Substitutions in an antibody Fv directed at ribosomal protein uL22

The surface that this antibody Fv covers on large ribosomal subunit protein uL22, from Chlamydia trachomatis serovar L2, consists of a patch of strands, nearby loops and part of a helix, and it includes both ends of the target chain. All structures and binding effects described here come from computation rather than from experiment.

The target sequence is: MFKATARYIRVQPRKARLAAGLMRNRSVVEAQQQLSFSQMKAGRCLKKVLDSAIANAESNENIKRENLCVLEVRVDAGPMFKRMKSKSRGGRAPILKRTSHLTVIVGERGQ

The starting binder is: VH: QVQLVQSGAEVKKPGASVKVSCKAFGYNFLSYRIHWVRQAPGQGLEWVGWIAPKYDVTNYAQKFQGRVTMTRDTSISTAYMELSRLRSDDTAVYYCARFYSSKHPRNIWGQGTMVTVSS VL: DIQMTQSPSSVSASVGDRVTIACRASESIDSFLNWYQQRPGKAPQLLIYAASTLASGVPSRFSGSGSGTDFTLTINSLQPEDFATYYCQQTFSLTTTFGGGTKLEIK

Binder residues are marked HC for the heavy chain or LC for the light chain, and unmarked residues belong to the target. Numbering runs sequentially along each chain. Each candidate is made from, and compared with, the working design, meaning the best design so far.

The binder bearing HC leucine 30 to valine and HC arginine 33 to asparagine is predicted to stick to the target far worse than the starting design, which is retained. In CDR-H1, HC Leu30 only grazes Met1, whereas HC Arg33 lies against Leu71 and Gln111 and hydrogen-bonds to the backbones of Glu108 and Gln111. The candidate cannot be placed reliably on the target, so its contacts are unknown. Losing arginine's long reach is the likelier cause, although neither substitution is tested alone.

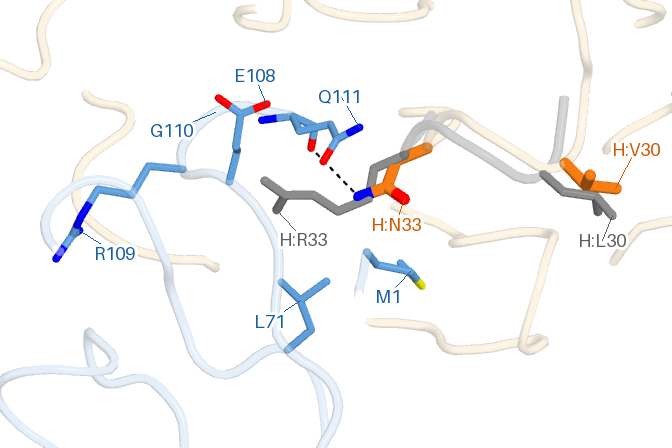
HC arginine 33 to asparagine and HC leucine 30 to valine near Met1, Leu71, Glu108 and Gln111, with old side chains gray, new ones orange and target residues blue. Each close-up shows one of several predicted models, with close polar atoms joined by dashes; the description keeps to bonds found in a majority of the models.

For this binder, LC phenylalanine 32 to tryptophan helps predicted binding, and the candidate becomes the working design. Either ring at this CDR-L1 position rests against Asn67 and Arg109, but the larger indole also reaches Gly110. The broader coverage plausibly explains the gain, though contacts shift elsewhere too: HC Arg33 leaves Leu71 and adds a hydrogen bond from its backbone to Gln111.

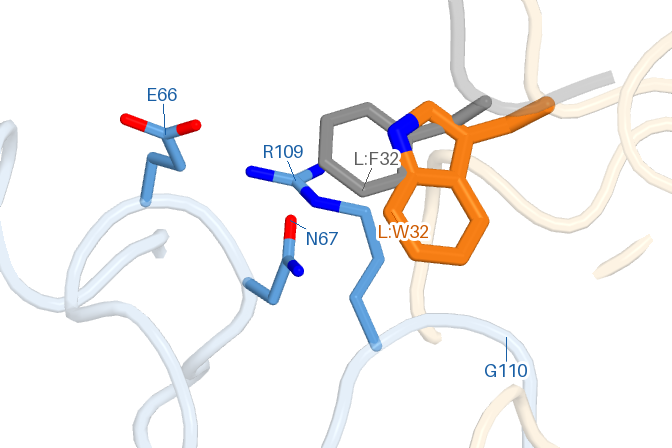
LC phenylalanine 32 to tryptophan, with target residues Asn67, Arg109 and Gly110.

The computed affinity conferred by HC serine 102 to asparagine and HC histidine 104 to aspartate exceeds that of the working design, so both CDR-H3 substitutions are carried forward. HC Ser102 hydrogen-bonds to Glu108 through its side chain, while HC Asn102 does so through its backbone, and HC Phe99 now settles against Gln111. HC position 104 makes no lasting target contact in either form. The loop may sit more favorably, but the credit cannot be divided.

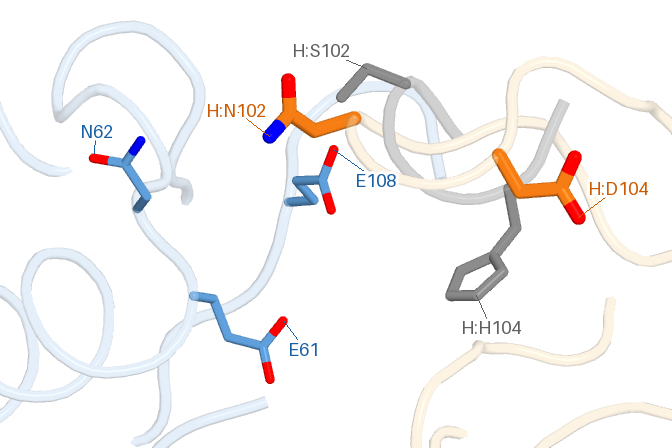
HC serine 102 to asparagine and HC histidine 104 to aspartate, with target residues Glu61, Asn62 and Glu108.

Combining HC serine 101 to threonine with LC phenylalanine 92 to isoleucine is expected to weaken binding, and the pair is set aside. HC Thr101 fits more closely against Glu108 and Gln111 than the serine does. In CDR-L3, however, LC Phe92 lies along Arg109 and hydrogen-bonds to it through the binder backbone, whereas LC Ile92 scarcely meets it. That loss, with the release of Gln111 by HC Ser31 and HC Tyr32, may outweigh the new packing.

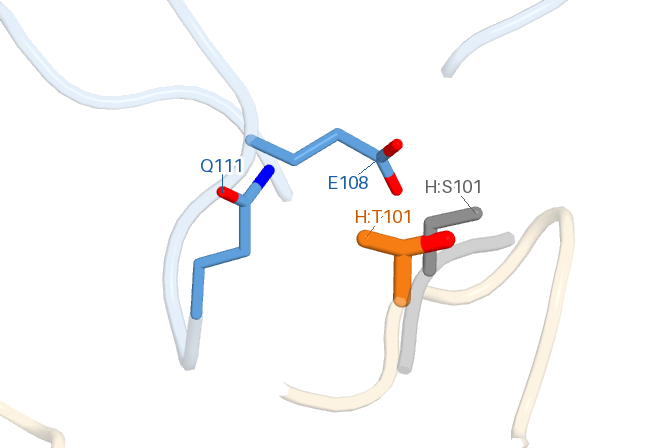
HC serine 101 to threonine, with target residues Glu108 and Gln111.

The HC valine 57 to tyrosine variant looks, as modelled, like a far worse binder than the working design and is not kept. Both side chains contact Glu72 from CDR-H2, but with tyrosine, HC Lys54 leaves Met1, HC Ser31 loses its hydrogen bond to Gln111, and HC Arg33 loses its bond to Glu108. The bulky ring may displace the heavy chain from its seat.

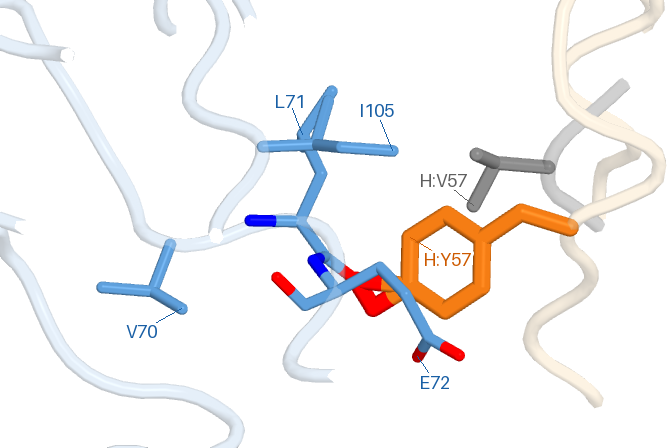
HC valine 57 to tyrosine, with target residues Leu71, Glu72 and Ile105.

If the binder takes on HC tyrosine 100 to leucine and HC asparagine 107 to alanine, its engagement with the target is predicted to be enhanced. Both CDR-H3 substitutions enter the working design. HC position 100 only brushes Gly110 and Gln111 before and after, and HC position 107 has no stable contact in either case, so the contacts do not explain the gain.

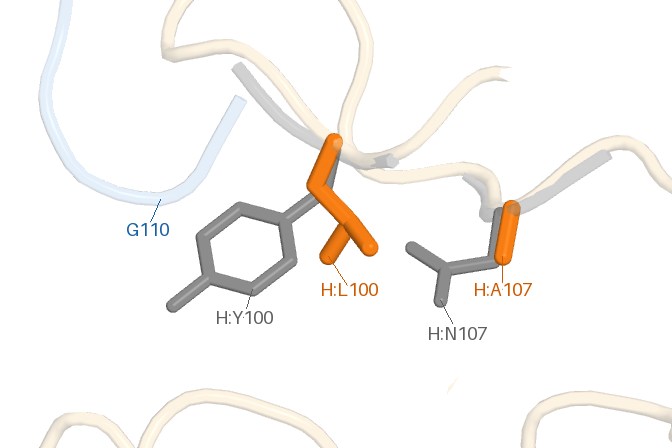
HC tyrosine 100 to leucine and HC asparagine 107 to alanine, with target residue Gly110.

The binder bearing LC phenylalanine 92 to aspartate is predicted to hold the target less well than the working design, so phenylalanine stays. Aspartate forms a salt bridge with Arg109 but gives up the packing and backbone hydrogen bond there, and neighboring LC Thr91 loses its backbone bond with Gly110. Charge pairing apparently does not replace an aromatic face against arginine, perhaps because both charges must shed water to meet.

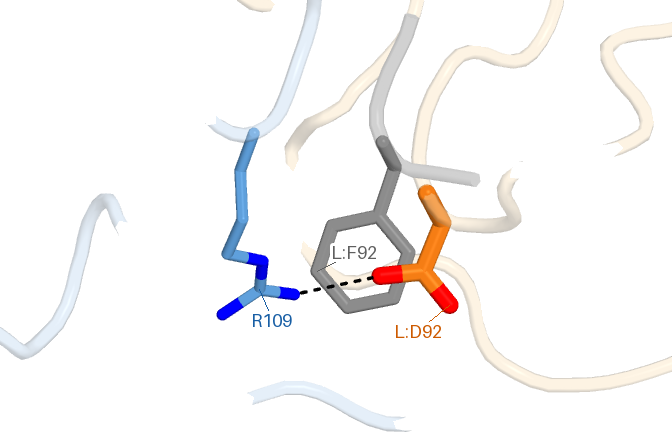
LC phenylalanine 92 to aspartate, with target residue Arg109.

For this binder, HC tyrosine 55 to glutamine together with HC leucine 100 to serine greatly hinders modelled binding, and neither is retained. In CDR-H2, HC Tyr55 nestles among Met1, Phe2, Lys3 and Ile105 while its backbone hydrogen-bonds to Arg74. Glutamine keeps only Met1 and Ile105. HC position 100 remains marginal to the interface, which suggests, without proving, that the missing ring matters more.

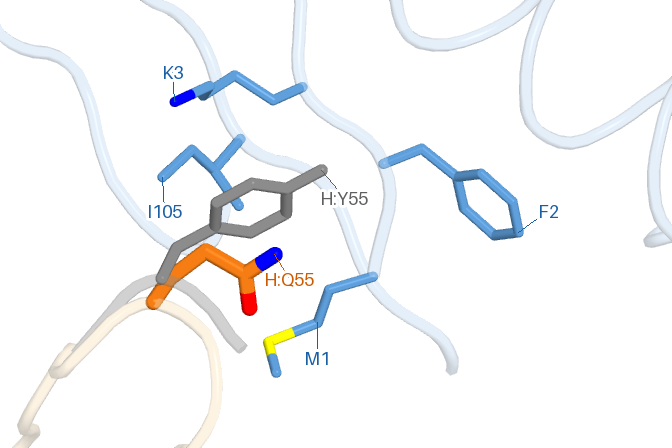
HC tyrosine 55 to glutamine, with target residues Met1, Phe2, Lys3 and Ile105.

The predicted affinity conferred by LC threonine 91 to tyrosine and LC phenylalanine 92 to glutamine trails that of the working design, which stands. LC Tyr91 covers Arg109 as well as Gly110 but lacks the threonine's backbone-to-backbone hydrogen bond with Gly110. LC Gln92 keeps the backbone bond to Arg109 and exchanges ring packing for a side-chain hydrogen bond. Together these appear to be poor trades.

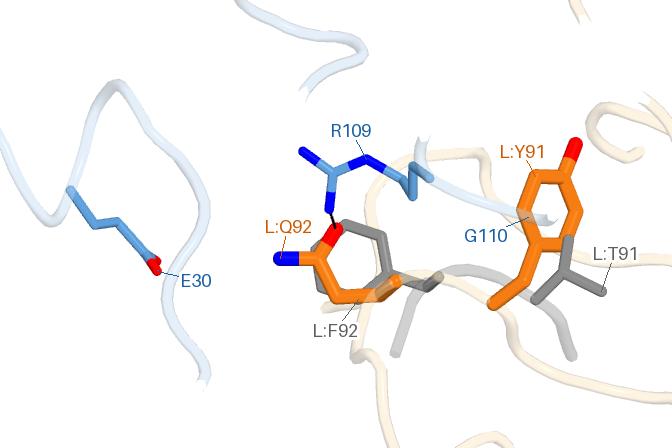
LC threonine 91 to tyrosine and LC phenylalanine 92 to glutamine, with target residues Glu30, Arg109 and Gly110.

Pairing HC serine 101 to threonine with LC phenylalanine 92 to leucine is expected to weaken binding greatly, and the candidate is dropped. HC Thr101 here only skims Glu108, where serine skims Gln111 as well. LC Leu92 preserves the backbone bond to Arg109 but not the packing, and CDR-H1 loses part of its hold on Gln111. Hydrophobicity alone seems insufficient at LC position 92, although the threonine may share the blame.

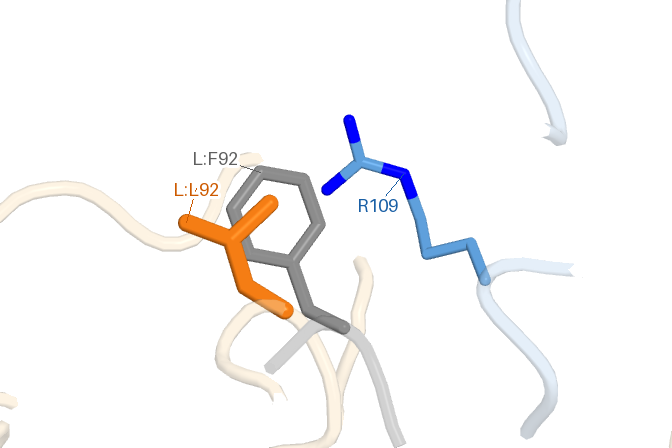
LC phenylalanine 92 to leucine, with target residue Arg109.

The variant with HC tyrosine 55 to valine and HC valine 57 to tyrosine looks, in prediction, like a much poorer binder than the working design and is discarded. HC Val55 retains Ile105 but loses Met1, Phe2, Lys3 and the bond to Arg74. HC Tyr57 keeps the valine's contacts with Leu71 and Glu72 and adds hydrogen bonds to both. These additions apparently cannot compensate for uncovering the target's N-terminus.

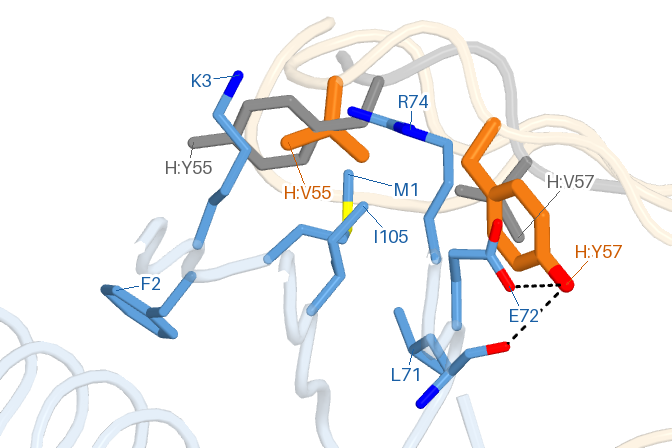
HC tyrosine 55 to valine and HC valine 57 to tyrosine, with target residues Met1, Phe2, Lys3, Leu71, Glu72 and Ile105.

If the binder takes on HC alanine 52 to glycine and LC tryptophan 32 to tyrosine, its modelled engagement is impaired, so neither is adopted. Without the alanine methyl group, HC Gly52 nearly loses contact with Met1. LC Tyr32 still lies against Arg109 and Gly110, but hydrogen-bonds to Asn67 where tryptophan rests against it. Either reduction in nonpolar surface could be responsible.

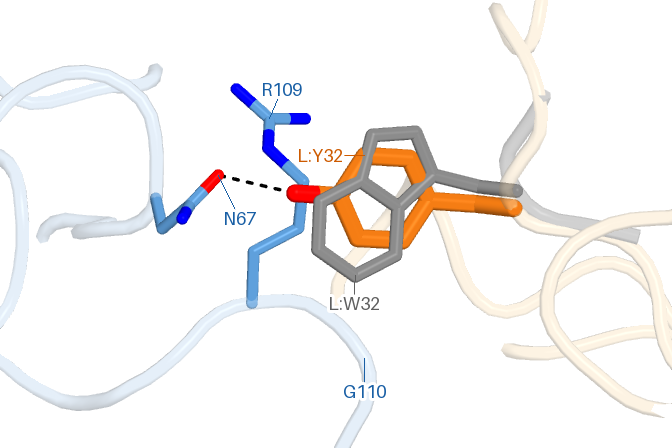
LC tryptophan 32 to tyrosine, with target residues Asn67, Arg109 and Gly110.

The binder bearing HC phenylalanine 99 to isoleucine is computed to stick to the target worse than the working design, which is unchanged. In the working design this CDR-H3 phenylalanine only grazes Gly110 and Gln111, whereas isoleucine presses against Gln111 and HC Val57 gains contact with Ile105. These added contacts leave the decline unexplained.

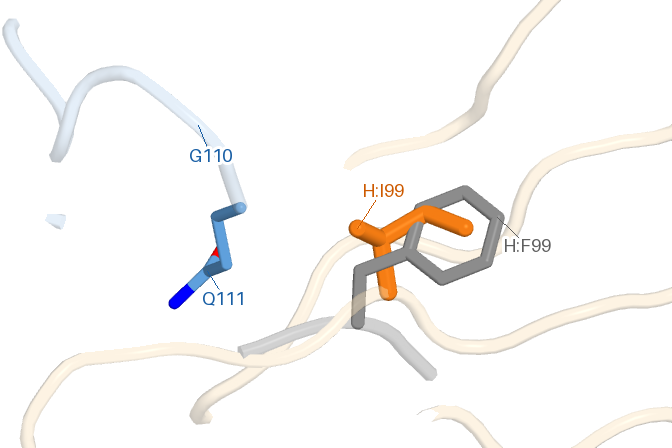
HC phenylalanine 99 to isoleucine, with target residues Gly110 and Gln111.

For this binder, HC tyrosine 55 to phenylalanine is roughly neutral for predicted binding, and the working design keeps tyrosine. Phenylalanine reproduces the contacts with Met1, Phe2, Lys3 and Ile105 and the backbone hydrogen bond to Arg74. The ring therefore seems to do the work, with little contribution from the hydroxyl group.

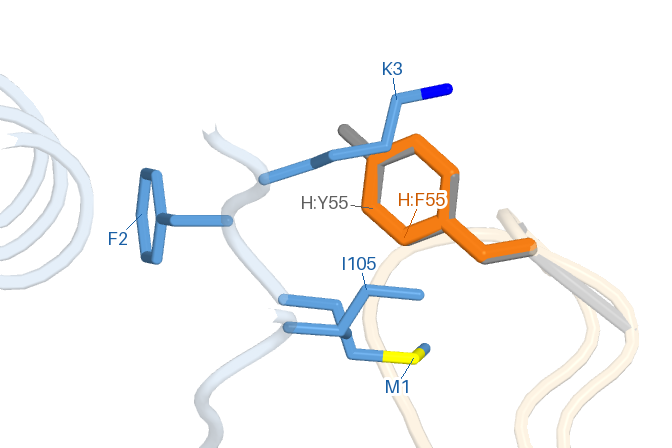
HC tyrosine 55 to phenylalanine, with target residues Met1, Phe2, Lys3 and Ile105.

The computed affinity conferred by HC leucine 100 to aspartate and LC leucine 94 to tyrosine falls far below that of the working design, and the pair is rejected. HC Asp100 gains a backbone-to-backbone hydrogen bond with Gln111, but HC Ser31 and HC Arg33 lose their own backbone bonds to that residue. In CDR-L3, LC Leu94 sits on Cys69 and Leu71, whereas LC Tyr94 instead contacts and hydrogen-bonds to Asn25. Abandoning the hydrophobic patch is a plausible cost, though the aspartate may also contribute.

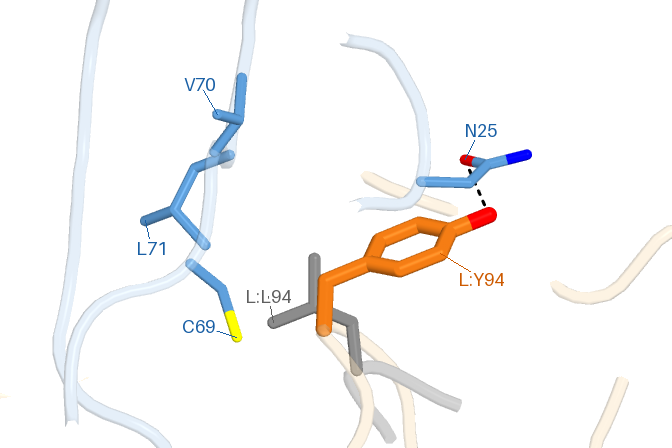
LC leucine 94 to tyrosine, with target residues Asn25, Cys69 and Leu71.

The best design overall combines LC phenylalanine 32 to tryptophan, HC tyrosine 100 to leucine, HC serine 102 to asparagine, HC histidine 104 to aspartate and HC asparagine 107 to alanine. It is predicted to bind far better than the starting design, and its interface is modelled with confidence.

Its sequence is: VH: QVQLVQSGAEVKKPGASVKVSCKAFGYNFLSYRIHWVRQAPGQGLEWVGWIAPKYDVTNYAQKFQGRVTMTRDTSISTAYMELSRLRSDDTAVYYCARFLSNKDPRAIWGQGTMVTVSS VL: DIQMTQSPSSVSASVGDRVTIACRASESIDSWLNWYQQRPGKAPQLLIYAASTLASGVPSRFSGSGSGTDFTLTINSLQPEDFATYYCQQTFSLTTTFGGGTKLEIK

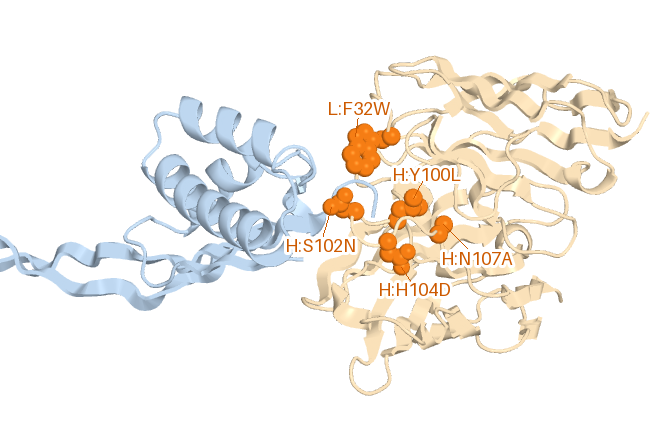
The whole final complex, with the target pale blue, the binder pale orange and side chains that differ from the start as orange spheres.

Against this target, the predictions favor a binder that covers both chain ends with aromatic side chains. At the C-terminal tail, they favor tryptophan at LC position 32, spanning Asn67, Arg109 and Gly110, and phenylalanine at LC position 92 against Arg109. Every candidate replacing that phenylalanine fares worse, although only aspartate is tested alone. At the N-terminus, they favor a ring at HC position 55, where tyrosine and phenylalanine serve about equally.

Around these rings, the favored design holds the target from Glu108 to Gln111 with hydrogen bonds from HC Ser31, HC Arg33, HC His35, HC Asn102 and LC Thr91, and it pairs HC Lys103 with Glu61. HC Trp50 and the aliphatic HC Val57 and LC Leu94 cover the strand around Leu71. In CDR-H3, the predictions prefer HC Phe99 to isoleucine and support the retained substitutions only as pairs. They argue against tyrosine at HC position 57 and, less directly, against tyrosine at LC position 94 or shortening HC Arg33. More generally, they disfavor giving up established packing for a new salt bridge or hydrogen bond.